Reshaping a nanobody against a Euglenozoan centrin

Our target is a putative centrin from Euglenozoa, a member of the EF-hand protein family. The site lies mainly in its C-terminal half, where helices form a hydrophobic pocket with charged residues around the rim.

Target sequence: MAALTDEQIREAFNLFDADGSGAIDAEEMALAMKGLGFGDLPRDEVERTVRSMNTNANGLIEYGEFERMVKSRMAQKDSPEEVLKAFQLFDLDKKGKISFANLKEVAKLLGENPGDDVLQEMIAEADEDGDGEVSFEEFKSVMMQMRGK

Starting nanobody: QVQLVESGGGLVQPGGSLRLSCVASGFRYSLFFRQSMGWFRQAPGKEREGLSRIKLGSDGSTSYSDSVKGRFTISRDNAKNTVYLQMNSLKPEDTAVYYCARFDTLVETSGYYDYWGQGTQVTVSS

Co-folded model of the target and the binder:
């Protein structure tokens, strides 16, 4: 899949935003995606995506949501760079593992206040080798398990 | 196995009220993801439309489509993994199959995973 520029994404969106409202419908999104080289997307997949990303009452897709969806598809759901970036948010000590203390600190930074038992459960679910921390490989495994559902 | 199960649908008179519930099983809280749930509906011969969403984290912020704002209220009970849609002042045009959906987005990325229930019928007729 060829890399797409912001201009190409904008042009594809604008082609179908005939009234200039800044929003397109699901059929128009599918056509715009085809024009960007994603081929024929299954109608069910397009409809699911529109419904899940739609904050507009009329089911219309605004440019920001379209751009985000295109870039997500370009980056692939298995992009090592995106997964590493997410992991590094939590690996505050940069030791290649997420500790319980790291989770508590990040929760505070994110404005969350889960209990200690909840955070320990997160570690236990991801911690395959039982060392009480979450390695990058274990973090990736959590991601793959979610996608395999 | 992950699963979303809607309930609370049925037949109601115009002006009446219903409360829908959506129980999410097999999901667990994760700080790795921004998690939200929402309600959607699809009337016969029409496209599915989004109605409301609620964030599952501490923020708890909500959003509504213009077609239901002021009449419908989304709420949550995280301890029960359940979200609700309180529907008041129902109109015949609210007749549809109502779907619960859940969205998990990896923190600081644009990728997401979505899960959908099978739907519950709401019929508003005199």
């Amino acid at each position: 899949m060829a890399a797409l520029t912001d201009e190409q994404i904008r042009e594809a969106f604008n082609l179908f935003d005939a009234d200039g409202s800044g929003a397109i419908d699901a059929e128009e999104m599918a056509l715009a995606m085809k024009g960007l080289g994603f081929g024929d997307l299954p109608r069910d997949e397009v409809e699911r995506t529109v419904r899940s990303m739609n904050t507009n009452a009329n089911g219309l897709i605004e440019y920001g949501e379209f751009e985000r969806m295109v870039k997500s598809r370009m980056a692939q759901k298995d992009s090592p760079e995106e997964v590493l970036k997410a992991f590094q948010l939590f690996d505050l000590d940069k030791k290649g593992k997420i500790s319980f203390a790291n989770l508590k600190e990040v929760a505070k930074l994110l404005g969350e206040n889960p209990g200690d038992d909840v955070l320990q459960e997160m570690i236990a679910e991801a911690d395959e080798d039982g060392d009480g921390e979450v390695s990058f490989e274990e973090f990736k495994s959590v991601m793959m398990q979610m996608r395999g559902k | 196995q992950v699963q979303l199960v809607e309930s609370g649908g049925g037949l109601v008179q115009p002006g009446g009220s219903l409360r829908l519930s959506c129980v999410a099983s097999g999901f667990r809280y994760s700080l790795f993801f921004r998690q939200s749930m929402g309600w959607f509906r699809q009337a016969p011969g029409k496209e599915r439309e989004g109605l409301s969403r609620i964030k599952l984290g501490s923020d708890g912020s909500t959003s509504y489509s213009d077609s239901v704002k002021g009449r419908f209220t989304i709420s949550r009970d995280n301890a029960k993994n359940t979200v609700y849609l309180q529907m008041n002042s129902l109109k015949p045009e609210d007749t549809a199959v109502y779907y619960c959906a859940r969205f998990d987005t990896l923190v600081e990325t644009s990728g997401y995973y979505d899960y959908w229930g099978q739907g519950t019928q709401v019929t508003v007729s005199s």

The nanobody reaches the site chiefly through two loops, CDR1 and CDR3. Numbering runs sequentially along each chain, not by an antibody scheme. Every structure and binding effect here comes from calculation, not experiment. Substitutions are always in the binder, and each trial is compared with the parent sequence, the best design up to that point.

Trial 1. We begin with isoleucine in place of Phe32 in CDR1 and tyrosine in place of Leu106 in CDR3. Phe32 sits among the target's Phe90, Ile98, Leu103, Met122 and Phe139, while Leu106 meets its Ala86, Phe139 and Met143. The result is a large predicted loss. The model cannot place this variant reliably; perhaps isoleucine underfills one space, or tyrosine crowds the other.

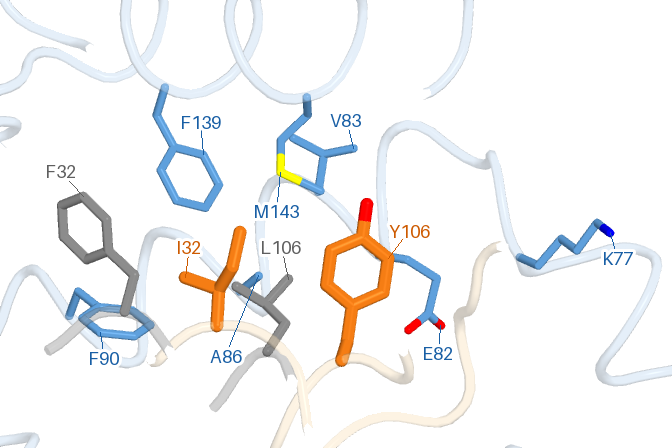
Isoleucine replaces Phe32 and tyrosine replaces Leu106, with old side chains gray, new ones orange, and target residues, including Ala86, Phe90 and Phe139, blue. These views use one predicted model apiece and draw its polar contacts as dashes; a bond that most other predictions lack is treated as absent in the text.

Trial 2. Now tyrosine goes in place of both Phe33 and Leu106, and phenylalanine in place of Tyr113 in CDR3. All three originals touch the target's Met143, with Phe33 also reaching Met146 and Tyr113 reaching Arg147. This is expected to reduce affinity. No dependable structure emerges, though burying new hydroxyl groups among nonpolar residues could be costly.

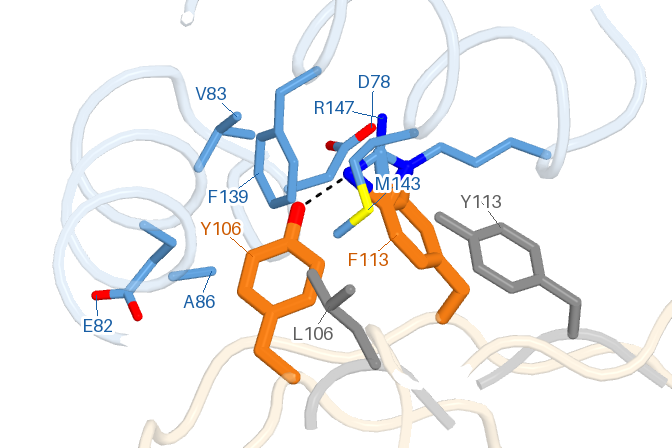
Tyrosine replaces Leu106 and phenylalanine replaces Tyr113, near target Phe139, Met143 and Arg147.

Trial 3. Next comes aspartate in place of both Phe33 and Leu106, which share the patch around the target's Met143. By the model, this variant is far less likely to bind. Its placement is uncertain, but short, charged side chains would probably give up water here and get little packing in return.

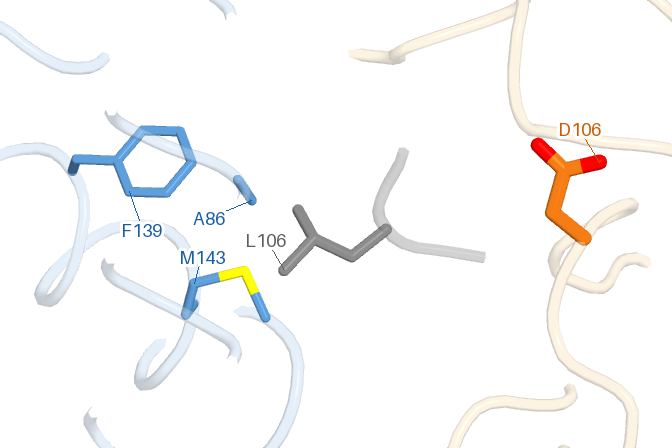
Aspartate replaces Leu106, beside target Ala86, Phe139 and Met143.

Trial 4. We put leucine in place of the pocket residue Phe32, and histidine in place of Thr109, a CDR3 residue resting against the target's Glu82. Predicted affinity falls sharply. There are no trustworthy new contacts to inspect. Hydrophobicity alone may be insufficient at position 32, although the histidine could also be responsible.

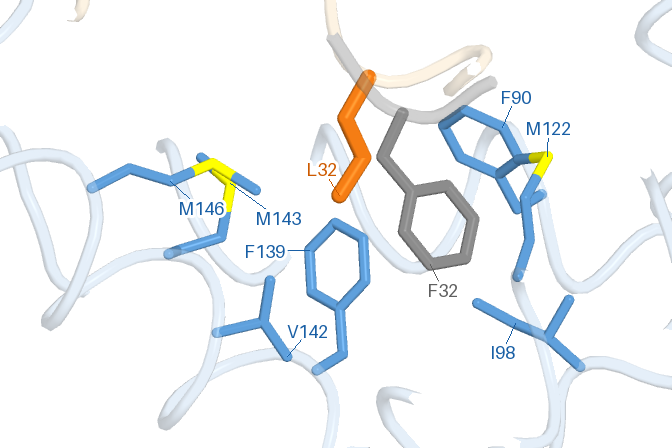
Leucine replaces Phe32, among target Phe90, Ile98, Met122 and Phe139.

Trial 5. Consider glycine in place of Phe32, with glutamate in place of Asp104, which lies in CDR3 against the target's Met146. The pair is expected to reduce affinity greatly, and the model settles on no clear arrangement. Glycine removes the whole ring, so an empty pocket is the likelier explanation.

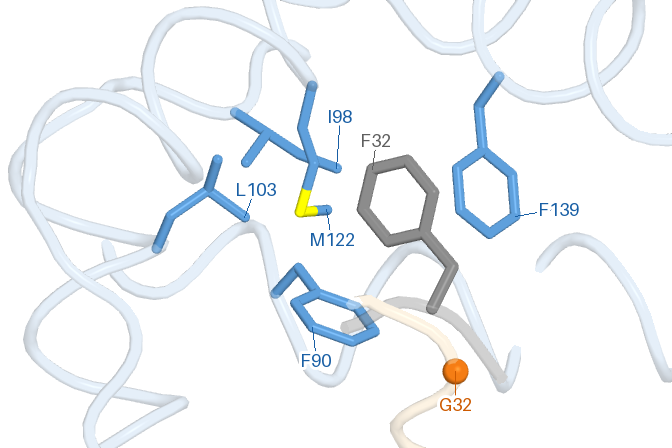
Glycine replaces Phe32, surrounded by target Phe90, Ile98, Leu103, Met122 and Phe139.

Trial 6. Here we have arginine in place of Ser30, a CDR1 residue that only grazes the target's Met122. This brings a predicted loss, with no reliable pose. So faint an original contact explains little, but a long, charged side chain may be hard to accommodate beside the pocket.

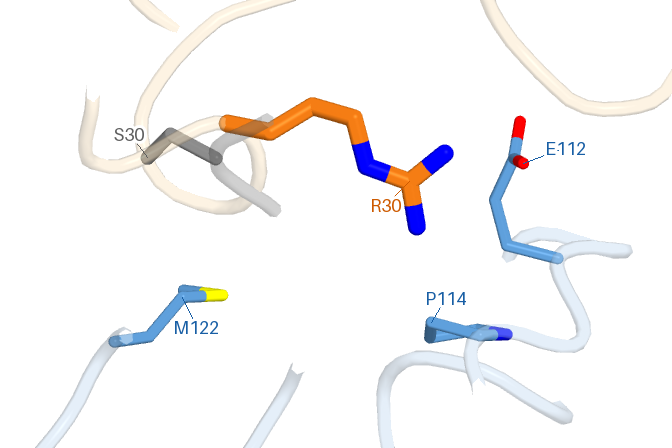
Arginine replaces Ser30, near target Glu112, Pro114 and Met122.

Trial 7. One position earlier, we try isoleucine in place of Tyr29, whose ring lies across the target's Pro114, Val118 and Met122. The model makes binding much less likely. The new geometry is unresolved, but this substitution stands alone, suggesting that a compact, branched side chain cannot cover the surface as tyrosine does.

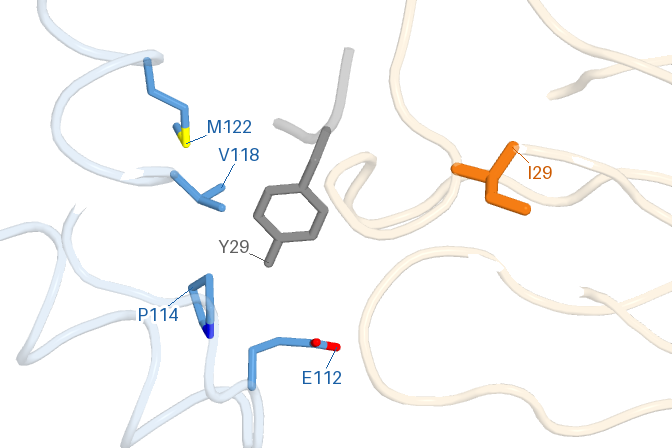
Isoleucine replaces Tyr29, beside target Pro114, Val118 and Met122.

Trial 8. This trial combines alanine in place of Arg28, phenylalanine in place of Tyr29 and isoleucine in place of Asp104. Arg28 brushes the target's Glu121 and Glu125; the others touch the Pro114 patch and Met146, respectively. Affinity is expected to drop. Without a credible complex, we can only suspect the lost charge attraction or the missing tyrosine hydroxyl.

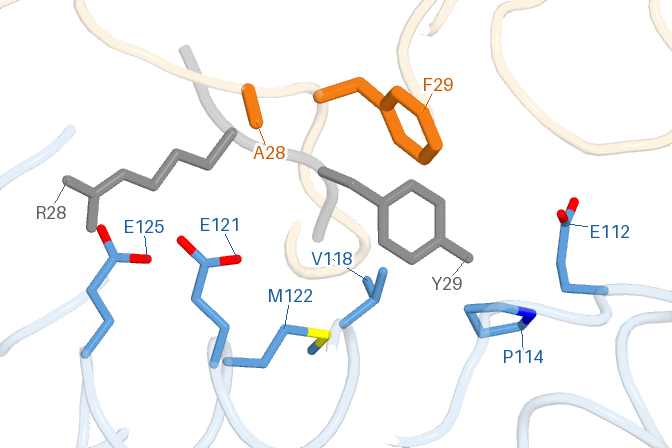
Phenylalanine replaces Tyr29 and alanine replaces Arg28, near target Pro114, Glu121 and Glu125.

Trial 9. Now take tyrosine in place of Phe32 in the pocket, again with isoleucine in place of Asp104 beside the target's Met146. The predicted loss is large, and the binder's position is unclear. The nonpolar pocket may reject even an added hydroxyl, though we cannot separate that from the isoleucine's effect.

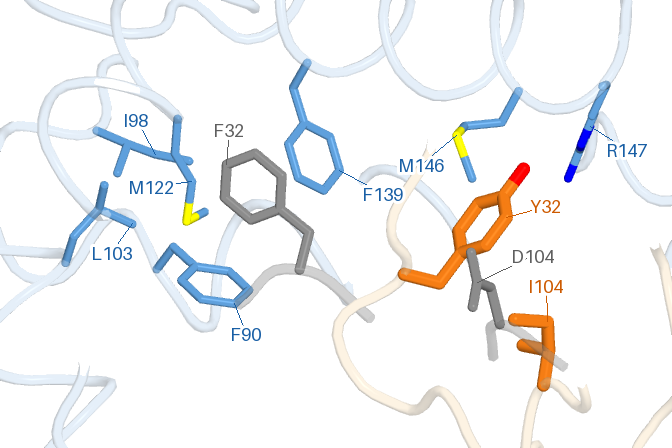
Tyrosine replaces Phe32 and isoleucine replaces Asp104, with target Phe90, Phe139 and Met146.

Trial 10. We put asparagine in place of Ser30, at the edge of the target's Met122, and phenylalanine in place of Asp104, against its Met146. This is expected to enhance affinity, and both substitutions enter the parent sequence. The binder shifts: Asn30 lightly contacts the target's Met122 and Val142, and Phe104 rests on Met146. An aromatic ring suits methionine, but the contacts change too little to explain the gain or credit either substitution.

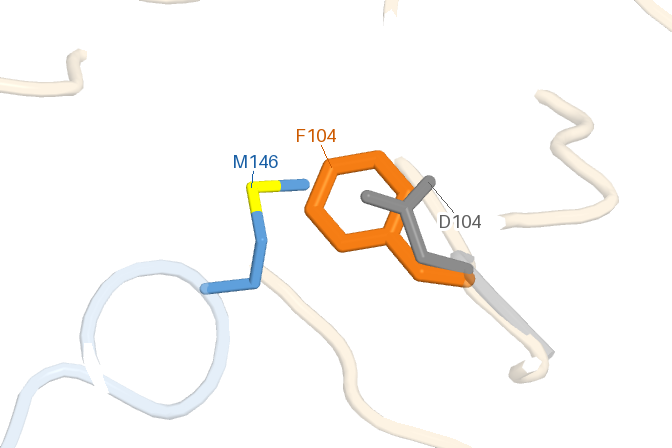
Phenylalanine replaces Asp104, next to target Met146.

Trial 11. Next is asparagine in place of Thr109, which still leans on the target's Glu82. By the model, the variant is less likely to bind. Asn109 hardly reaches Glu82, and as the binder moves, its Ser58 loses a hydrogen bond to the target's Glu112 while its Tyr29 gains one. Threonine's branched shape may help seat the loop.

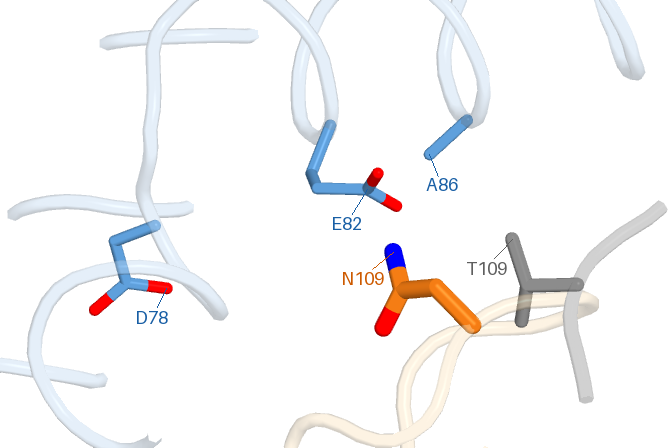
Asparagine replaces Thr109, near target Asp78, Glu82 and Ala86.

Trial 12. We try tyrosine in place of Phe33, and phenylalanine in place of both Thr109 and Ser110. Phe33 now touches the target's Val142 and Met146; Thr109 contacts its Glu82, which Ser110 just skims. A steep predicted loss follows, with no convincing complex. Two added rings may crowd the rim, or the hydroxyl may disturb nonpolar packing.

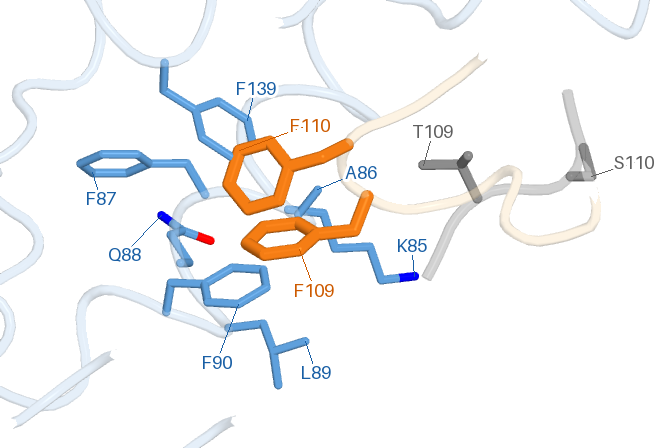
Phenylalanines replace Thr109 and Ser110, near target Lys85, Ala86, Leu89 and Phe90.

Trial 13. Here tyrosine goes in place of Ser58 in CDR2, and glutamine in place of Tyr113. Ser58 hydrogen-bonds to the target's Glu112 and the backbone of Gly111 and Asn113; Tyr113 bonds to the target's Asp78 and Arg147. The combination is expected to reduce affinity. The new contacts are uncertain, but tyrosine may not fit serine's close polar network, and glutamine offers no ring to lie against Arg147.

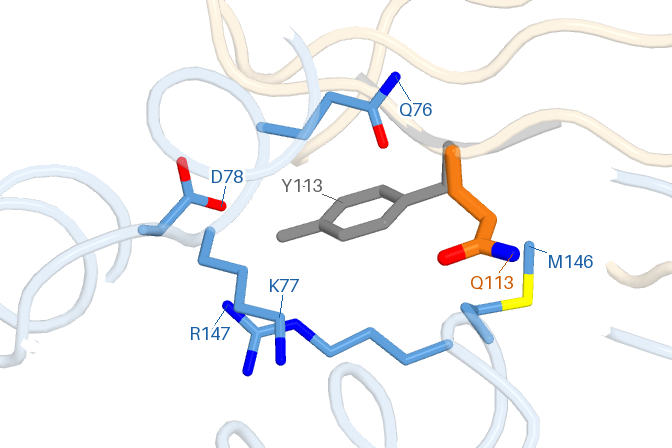
Glutamine replaces Tyr113, beside target Asp78, Met146 and Arg147.

Trial 14. Within CDR3, we put glutamate in place of Phe104, glycine in place of Glu108 and phenylalanine in place of Tyr113. On the target, these originals respectively touch Met146, graze Leu89, and bond to Asp78 and Arg147. The outcome is a predicted gain, and all three join the parent sequence. In a shifted pose, Glu104 and Gly108 keep their predecessors' contacts, while Phe113 trades hydrogen bonds for packing against the target's Met1, Met143, Met146 and Arg147. The binder's Tyr115 also reaches Met146. Broader methionine contact plausibly helps, although no substitution is isolated.

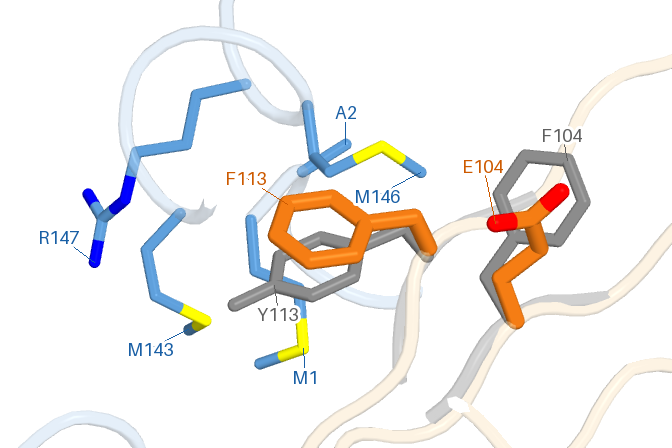
Phenylalanine replaces Tyr113 and glutamate replaces Phe104, near target Met1, Met143, Met146 and Arg147.

Trial 15. Now we have valine in place of Leu106, isoleucine in place of Ser110 and leucine in place of Tyr112. Leu106 meets the target's Ala86, Phe139 and Met143, Ser110 its Phe38, and Tyr112 its Leu4. Binding becomes less likely, by the model. Val106 keeps only Met143, and the other two make no lasting contact. The binder moves, its Leu31 gaining the target's Val106 while Phe32 loses Leu103 and Thr109 loses Glu82. Valine may be too short to span leucine's patch.

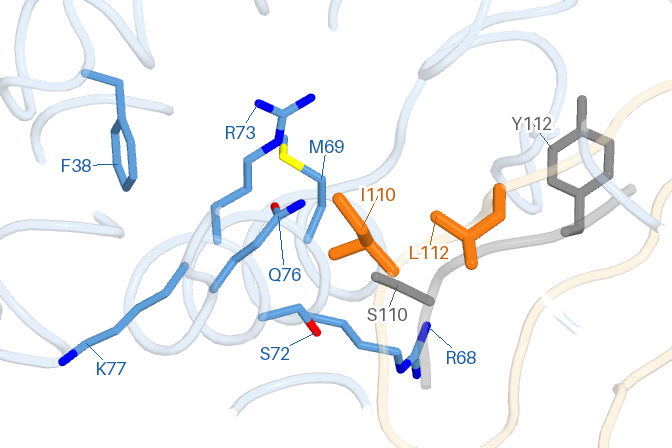
Isoleucine replaces Ser110 and leucine replaces Tyr112, with target Phe38, Met69 and Gln76.

Trial 16. We put isoleucine in place of the binder's Gly111, a CDR3 residue in glancing contact with the target's Lys77. This is expected to enhance affinity, and the parent sequence takes it on. Ile111 settles against the target's Glu82 as the pose adjusts, and Ser110 leaves the target's Phe38. The side chain probably adds useful packing, and may also stiffen the loop.

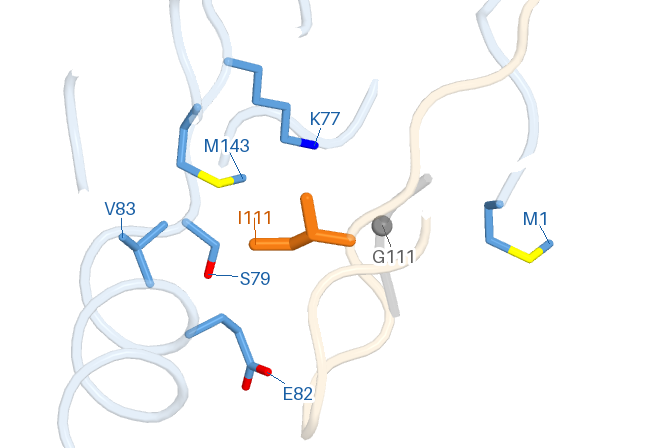
Isoleucine replaces Gly111, near target Lys77, Ser79, Glu82 and Val83.

That variant is the best overall, carrying Asn30, Glu104, Gly108, Ile111 and Phe113. It shows a large predicted gain over the start, with moderate confidence in the modelled interface.

Final nanobody: QVQLVESGGGLVQPGGSLRLSCVASGFRYNLFFRQSMGWFRQAPGKEREGLSRIKLGSDGSTSYSDSVKGRFTISRDNAKNTVYLQMNSLKPEDTAVYYCARFETLVGTSIYFDYWGQGTQVTVSS

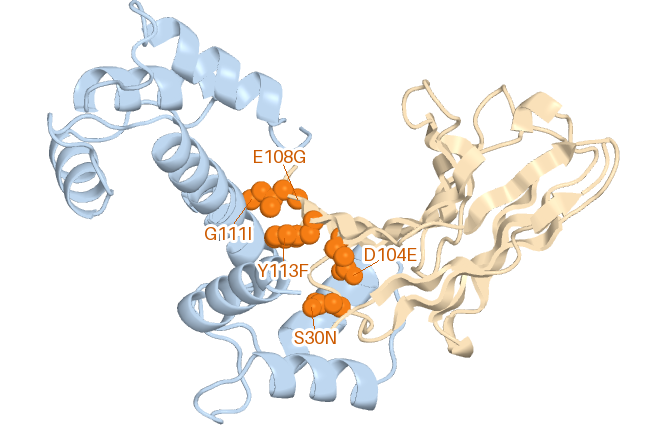
The final complex, with the target pale blue, the binder pale orange, and side chains that differ from the start as orange spheres.

So what does this target want? The predictions favor a hydrophobic CDR1 core: Leu31 and Phe32 in the pocket around the target's Phe90, Leu103 and Met122, flanked by aromatic Tyr29 and Phe33. In CDR2, they favor keeping small, polar Ser58, hydrogen-bonded to the target's Glu112.

In CDR3, they favor leucine's reach at 106, and branched Thr109 and Ile111 against the target's Glu82. The best combination also sets Phe113 against the target's Met143 and Met146, and lets the backbone of Gly108 bond to its Lys85. Position 104 looks more permissive, since both phenylalanine and glutamate appear in predicted gains.

Single substitutions argue against isoleucine at 29, arginine at 30 and asparagine at 109. Every replacement of Phe32, Phe33 or Leu106 accompanies a predicted loss, though always alongside other changes. The predictions therefore favor keeping those anchors at their present size, free of charges and hydroxyls, and adding packing around them.